# Substitutions in a minibinder directed at an SRPBCC domain-containing protein

The target is an SRPBCC domain-containing protein from Roseibium sp.

Target sequence: MTLEKSVSIAVTSNAVFNALTSPQEIVKHFPFEAVTSDCREDGEITFQGAVNGVPFTDYGRITRFEPGKAFAYRYWSTNHGTERRPENELEVRYEIVAGQDQTHLKVVQDRISSPDYFDMMNTAWDHLLGALKQNLESRS

Starting binder, a 70-residue minibinder: SLRDILEVLRKFYERNKDKMSEEERAKAEQLLKDMDEVINDEEKFVEIAIKFAEVIGKIKMILKFLSLVL

Backbone model:
Amino acid sequence: MTLEKSVSIAVTSNAVFNALTSPQEIVKHFPFEAVTSDCREDGEITFQGAVNGVPFTDYGRITRFEPGKAFAYRYWSTNHGTERRPENELEVRYEIVAGQDQTHLKVVQDRISSPDYFDMMNTAWDHLLGALKQNLESRS
Amino acid sequence: SLRDILEVLRKFYERNKDKMSEEERAKAEQLLKDMDEVINDEEKFVEIAIKFAEVIGKIKMILKFLSLVL
Repeated sequence: MTLEKSVSIAVTSNAVFNALTSPQEIVKHFPFEAVTSDCREDGEITFQGAVNGVPFTDYGRITRFEPGKAFAYRYWSTNHGTERRPENELEVRYEIVAGQDQTHLKVVQDRISSPDYFDMMNTAWDHLLGALKQNLESRS
Repeated sequence: SLRDILEVLRKFYERNKDKMSEEERAKAEQLLKDMDEVINDEEKFVEIAIKFAEVIGKIKMILKFLSLVL
């Protein structure tokens, strides 16, 4: 299963790219406690957080890192209910297109095998992209 | 909103209820009702949602979802 969402944000494409890729930025826009990233294609990226004191970790490998244009990674989460194996990984792909007065951001989450996970992420991405838009536009 | 979150949890229950005992189904249905009754109290809503996740046996997935939307 593949999930796709889009949003238009009244900031530059570089601002959008940095919000998605910089560990210091990611923790401002997404509900993670810590992020580490090699910030390069084939590098590692790890997202950590907790809910009610129960920790989770997303382990990722960056597959695209194109400043202002594209960012993608394959990942596995302790919350997937699967073994950590390549066949159980999901994929997130961001594509960023600069316009005159706004930036168009598309997110694709791919390799979803669980209908329950799909329904949760279909709602979660609406919240995440809305918060990202609000946060970035409030700075400009 | 908490309403959008509750609707996802209802769908999750409906898809999984055939794998549950009658006792587990009754508990899950009551917890869904209890979440609706506290729809304006995020702290109580989250507390009940965690109990729901325990009953349905999907605690990690639901906790991750809550962390993304709250």

All structures and binding outcomes described here come from computation rather than experiment.

1. Computationally, the binder carrying Met61→Gln binds comparably to the running best, which at this point is the starting design. Met61, in the binder's fourth helix, lies against Asp116, Tyr117 and Met120 of the target, whereas the more polar glutamine keeps only the contact with Met120. The lost contacts appear to contribute little, and the starting design is retained.

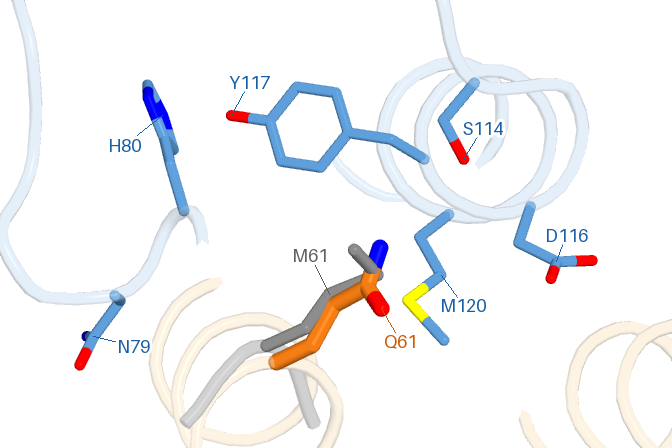
Met61→Gln near target Asp116, Tyr117 and Met120, with the old side chain in gray, the new one in orange and target residues in blue. Here and below, any dashes link polar atoms that lie close in one sampled model; the text follows the consensus of the predictions, so the two can differ.

2. The Met61→Gln + Leu63→Gln + Lys64→Arg mutant should bind the target more tightly than the running best. In helix 4, Gln61 only grazes target Met120, and Gln63 rests against target Val51 as the leucine did. The conspicuous change is at position 64. Lysine merely brushes the target's Phe56, Asp58, Ser77 and Asn79, but arginine lies against Phe56 and Asn79, forms a salt bridge with Asp58, and hydrogen-bonds to Ser77 and Asn79. Its flat, charged guanidinium group can serve several partners at once, making it a plausible source of the gain, although no mutant isolates it. All three substitutions are carried forward.

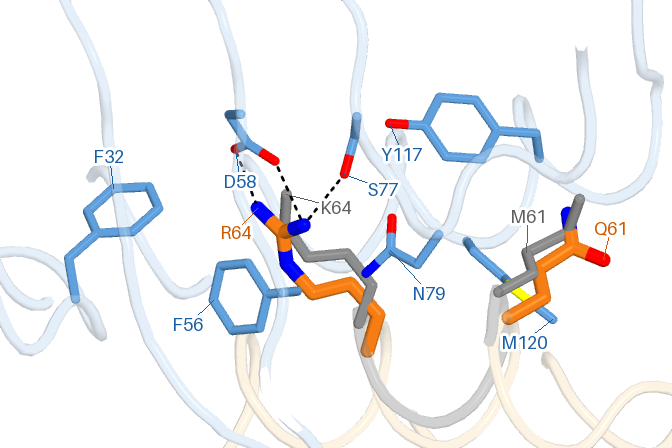
Lys64→Arg and Met61→Gln, with target Phe56, Asp58, Ser77, Asn79 and Met120.

3. In the Asn16→His + Gln63→Asn + Leu68→Ala mutant, predicted recognition of the target is poorer than in the running best. His16, in helix 1, preserves the hydrogen bond to target Asp116, and Asn63 still meets target Val51. Leu68 in helix 4 nestles against the target's Pro31, Met121 and Ala124, whereas the small alanine hardly reaches that surface. Binder Arg64 also loses its hydrogen bond to target Asn79. Either loss could matter, and the three substitutions cannot be judged separately. None is kept.

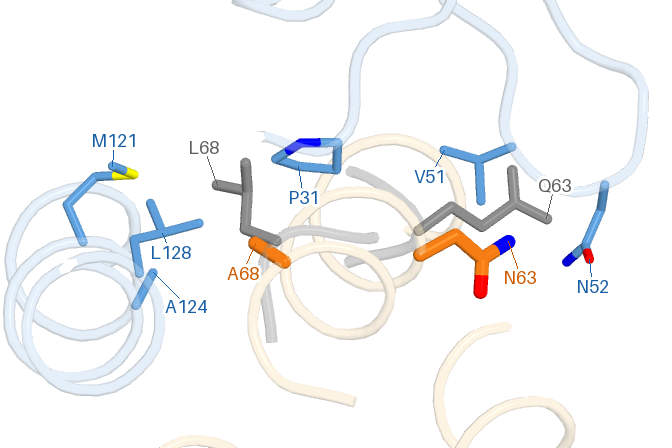
Leu68→Ala and Gln63→Asn, with target Pro31, Val51, Met121 and Ala124.

4. Computationally, the binder carrying Arg15→Gln + Phe65→Ser + Val69→Phe compares very unfavorably with the running best. The mutant cannot be placed reliably on the target, so only the former contacts can be described. Arg15, in helix 1, forms salt bridges with target Asp116 and Asp119. In helix 4, Phe65 covers the target's Met120, Thr123 and Ala124, and Val69 sits against Ala124 and His127. Removing a charge, removing an aromatic ring and adding bulk at a close contact could each be damaging. All three substitutions are discarded.

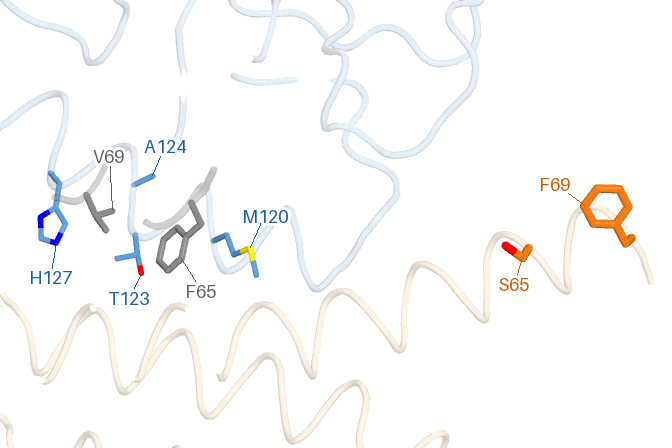
Val69→Phe and Phe65→Ser, with the mutant laid onto the earlier design's pose beside target Met120, Thr123, Ala124 and His127.

5. The Asn16→Val mutant should bind the target less tightly than the running best. The amide of Asn16 donates a hydrogen bond to target Asp116. Valine has no side-chain donor and makes no persistent contact with the target. Because this is the only substitution, the result suggests that the hydrogen bond is useful, and Asn16 stays.

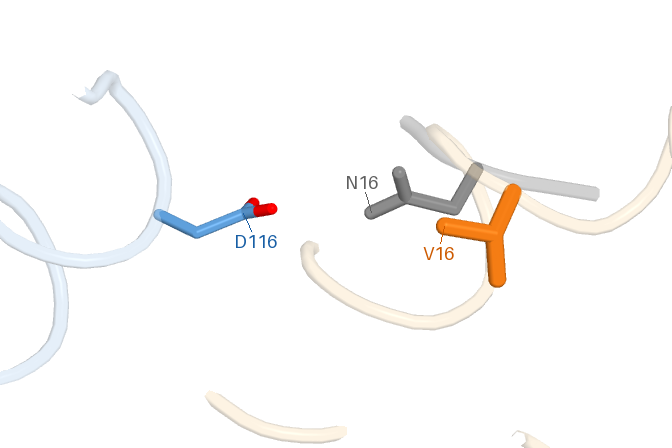
Asn16→Val beside target Asp116.

6. In the Arg15→Ser mutant, predicted recognition of the target is far poorer than in the running best. Arginine lies along target Pro115 and pairs its positive charge with both Asp116 and Asp119. Serine manages a hydrogen bond to Asp116, but it is short and uncharged. A neutral hydrogen bond seems a poor replacement for salt bridges on this acidic stretch of the target's helix. Arg15 is retained.

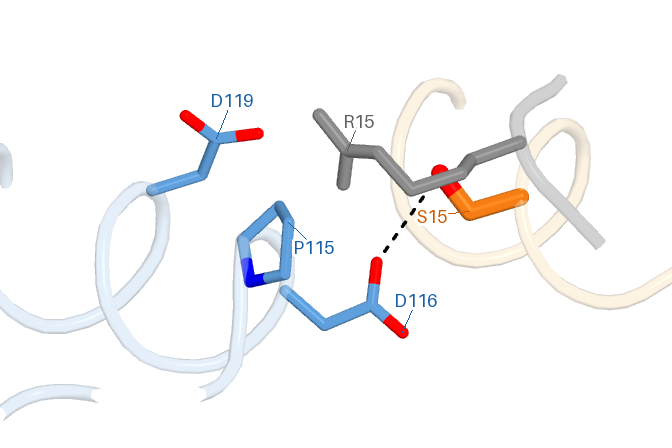
Arg15→Ser, with target Pro115, Asp116 and Asp119.

7. Computationally, the binder carrying Ser67→Asn binds comparably to the running best. Both small polar side chains reach from helix 4 to Val51, on a strand of the target. Valine offers no side-chain partner for the new amide, which may explain why the extra polar atoms bring no benefit. The running best keeps Ser67.

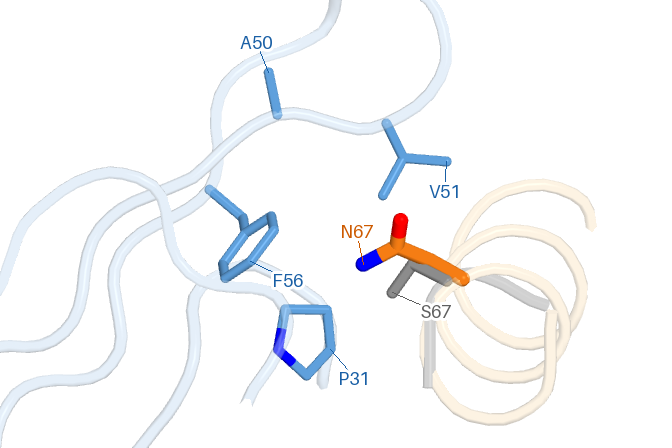
Ser67→Asn, with target Pro31, Ala50, Val51 and Phe56.

8. The Phe12→Lys + Gln61→Leu + Val69→Leu mutant should bind the target much less tightly than the running best. Lys12, in helix 1, keeps the phenylalanine's contacts with target Asp116 and Met120 and adds a salt bridge to Asp116. Leu61 settles against target Tyr117 and Met120, and Leu69 adds Thr123 to the valine's contacts with Ala124 and His127. Against these gains, binder Phe65 loses touch with target Ala124. The contacts do not readily explain so large a decline. A charge beside the nonpolar Met120 or crowding at position 69 might contribute, but neither is tested alone. The mutant is set aside.

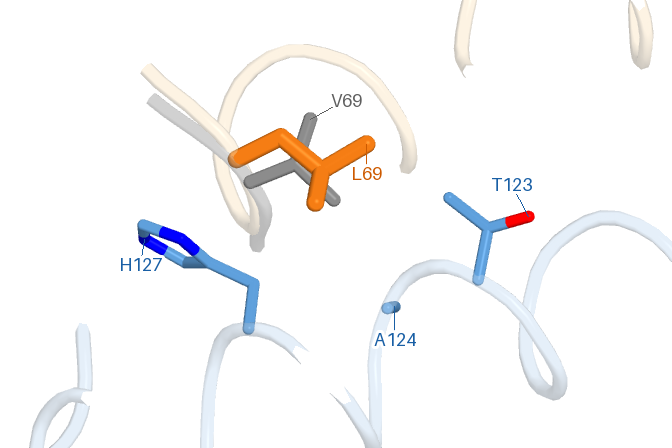
Val69→Leu, with target Thr123, Ala124 and His127.

9. In the Asp4→Pro mutant, predicted recognition of the target is improved over the running best. Asp4, near the start of helix 1, makes only glancing contact with target Thr123 and His127, and proline just skims Thr123. No new contact accounts for the gain. Proline is often tolerated in the first turn of a helix, and it removes a negative charge from a binder that faces an acidic patch, but any benefit from this is conjecture. Pro4 is carried forward.

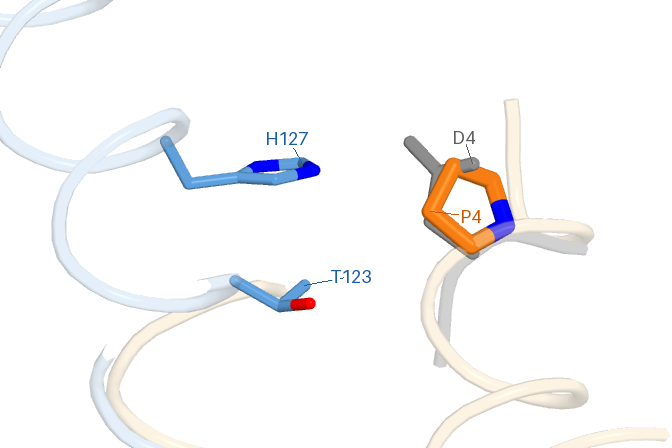
Asp4→Pro, with target Thr123 and His127.

10. Computationally, the binder carrying Leu68→Met binds comparably to the running best. Leucine now contacts the target's Pro31, Met121, Ala124 and Leu128. Methionine gives up Pro31 but keeps the others. A flexible side chain of similar size appears to fill this nonpolar site adequately, though with no advantage, so Leu68 remains.

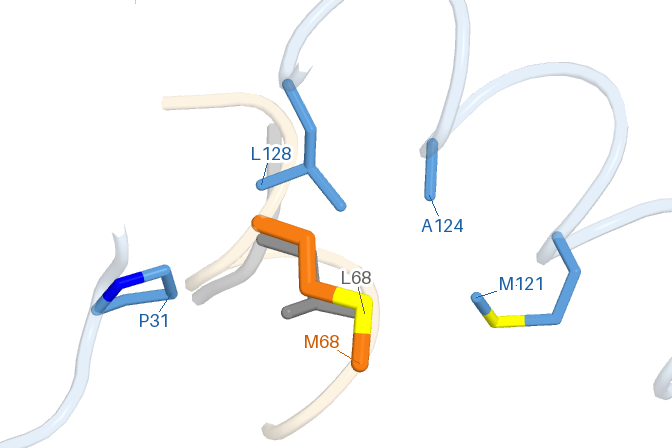
Leu68→Met, with target Pro31, Met121, Ala124 and Leu128.

11. The Val8→Ala mutant should bind the target much less tightly than the running best. Val8 projects from helix 1 against the target's Asp119, Met120 and Thr123, while alanine makes only faint contact with Thr123. Binder Val69, on helix 4, also loses its contact with Thr123. The valine's two extra methyl groups probably fill space between the proteins and may help seat the neighboring helix as well. Val8 is retained.

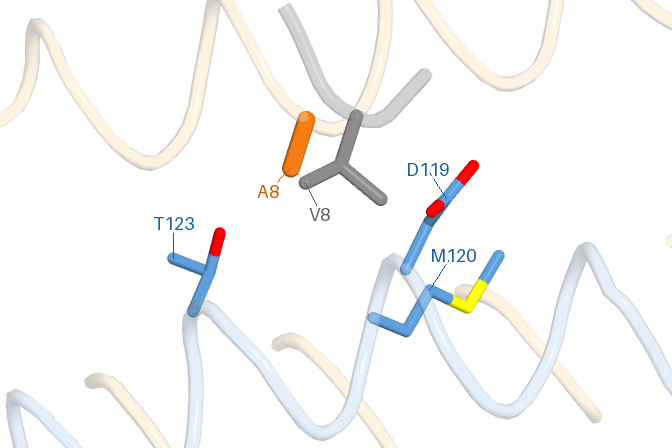
Val8→Ala, with target Asp119, Met120 and Thr123.

12. In the Gln61→Val mutant, predicted recognition of the target is about equal to that of the running best. Valine makes fuller contact with target Met120 than glutamine does, yet gains nothing overall. Together with the neutral exchange of methionine for glutamine, this suggests that position 61 is indifferent to modest changes in size and polarity. Gln61 stays.

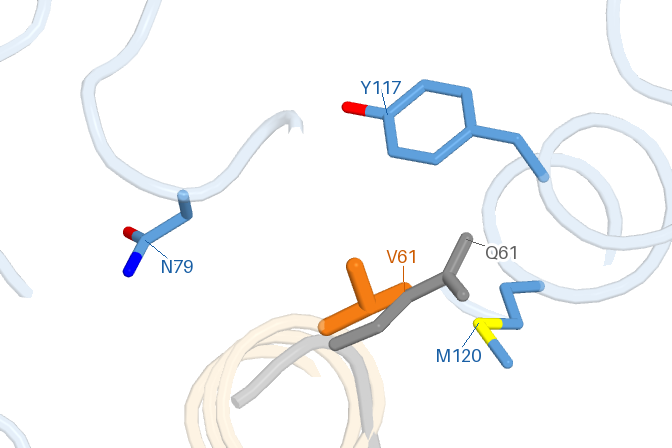
Gln61→Val, with target Asn79, Tyr117 and Met120.

13. Computationally, the binder carrying Arg15→Glu compares very unfavorably with the running best. The salt bridges to target Asp116 and Asp119 give way to a carboxylate close to both aspartates, where repulsion is expected. Elsewhere, binder Val8 loses target Asp119 and binder Val69 loses target Thr123. Since neutral serine also fares very poorly here, the loss of arginine's interactions probably matters even without the repulsion. Arg15 is again retained.

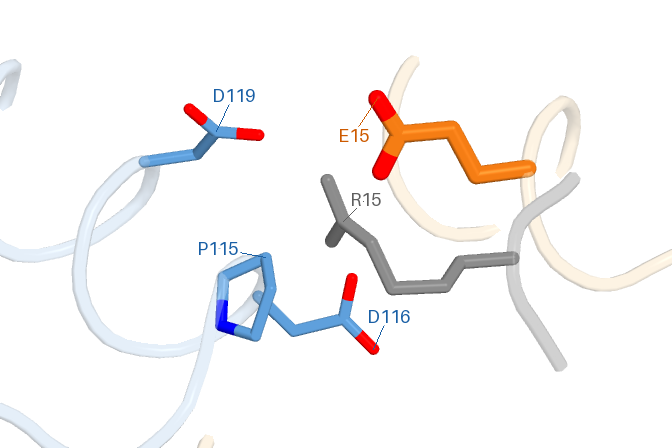
Arg15→Glu, with target Pro115, Asp116 and Asp119.

14. The Leu68→Gln mutant should bind the target about as well as the running best. Glutamine loses the leucine's contacts with target Pro31 and Met121 but still lies against Ala124 and Leu128. Leucine, methionine and glutamine all reach those two residues, whereas the alanine of mutant 3 scarcely does. Sufficient length may therefore matter more here than a strictly nonpolar side chain. The running best keeps Leu68.

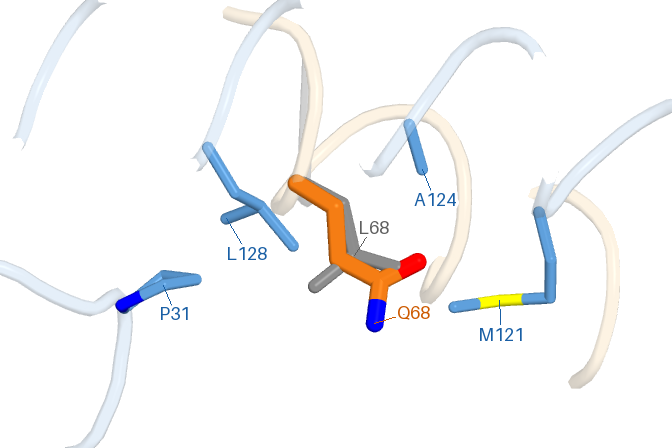
Leu68→Gln, with target Pro31, Met121, Ala124 and Leu128.

15. In the Phe12→Ile mutant, predicted recognition of the target is improved over the running best. Isoleucine meets the same target residues as phenylalanine, Asp116 and Met120, so the aromatic ring appears dispensable. In addition, Lys58, in a loop of the binder, gains a salt bridge to target Asp116. The smaller nonpolar side chain may let the surfaces fit more closely, although the contacts do not establish the cause. Ile12 is carried forward.

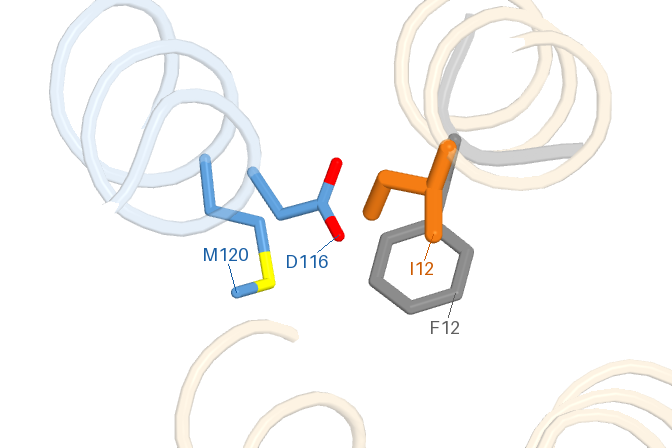
Phe12→Ile, with target Asp116 and Met120.

16. Computationally, the binder carrying Lys58→Leu binds comparably to the running best. Leucine cannot form the lysine's salt bridge and only brushes target Asp116. That bridge thus seems to add little, perhaps because Asp116 is already engaged by the binder's Arg15 and Asn16, and it is unlikely to explain the gain from Ile12. Lys58 is left in place.

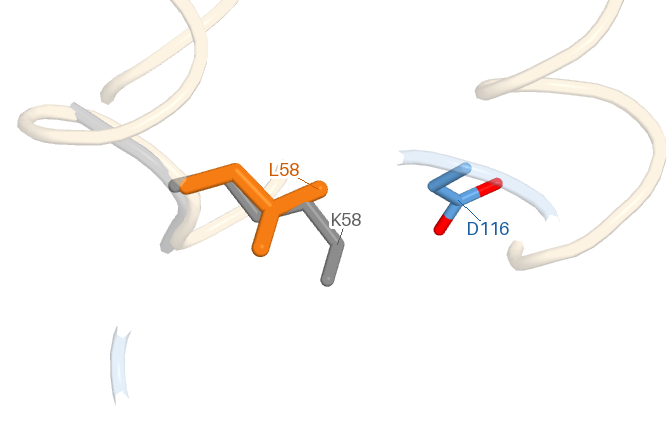
Lys58→Leu beside target Asp116.

The best design overall is mutant 15, which differs from the start by Asp4→Pro + Phe12→Ile + Met61→Gln + Leu63→Gln + Lys64→Arg. It is predicted to bind far better than the starting design, and its interface is modelled with confidence.

Final sequence: SLRPILEVLRKIYERNKDKMSEEERAKAEQLLKDMDEVINDEEKFVEIAIKFAEVIGKIKQIQRFLSLVL

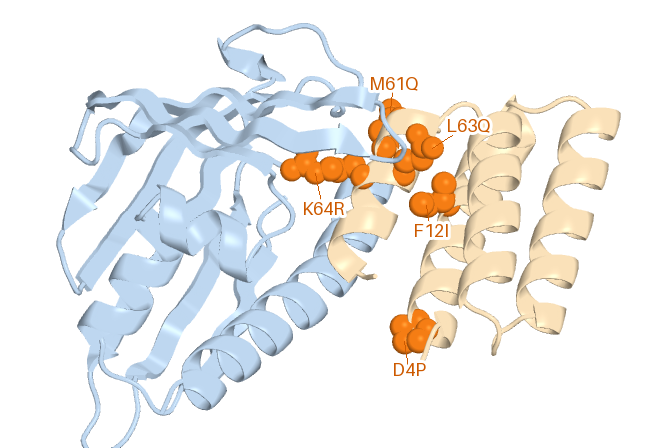
The final complex, with the target in pale blue, the binder in pale orange and the side chains that differ from the start as orange spheres.

The predictions favor a binder that meets the target's helix around Asp116 to Leu128 with both charge and nonpolar packing. At the acidic end, they favor arginine at binder position 15, bridging target Asp116 and Asp119, and a hydrogen-bond donor such as asparagine at 16. Around target Met120 and Thr123, they favor valine over alanine at position 8 and isoleucine over phenylalanine at 12. Binder Phe65 and Val69 continue this packing toward target Ala124 and His127, and changes to them appear only in combinations that fare very poorly. Position 68 accepts leucine, methionine or glutamine, each long enough to reach target Ala124 and Leu128.

At the neighboring strands and loop, the favored design places Arg64 among the target's Phe56, Asp58, Ser77 and Asn79, with Gln63 against Val51, although their separate contributions are unresolved. Proline is preferred to aspartate at position 4 for reasons the contacts leave open, while positions 58, 61 and 67 tolerate the single substitutions tried. The predictions argue against a short neutral or acidic residue at 15, a smaller side chain at 8, and loss of the hydrogen bond at 16. They also caution against valuing a contact merely because it is present: the salt bridge from position 15 appears critical, while the one from position 58 to the same target aspartate appears dispensable.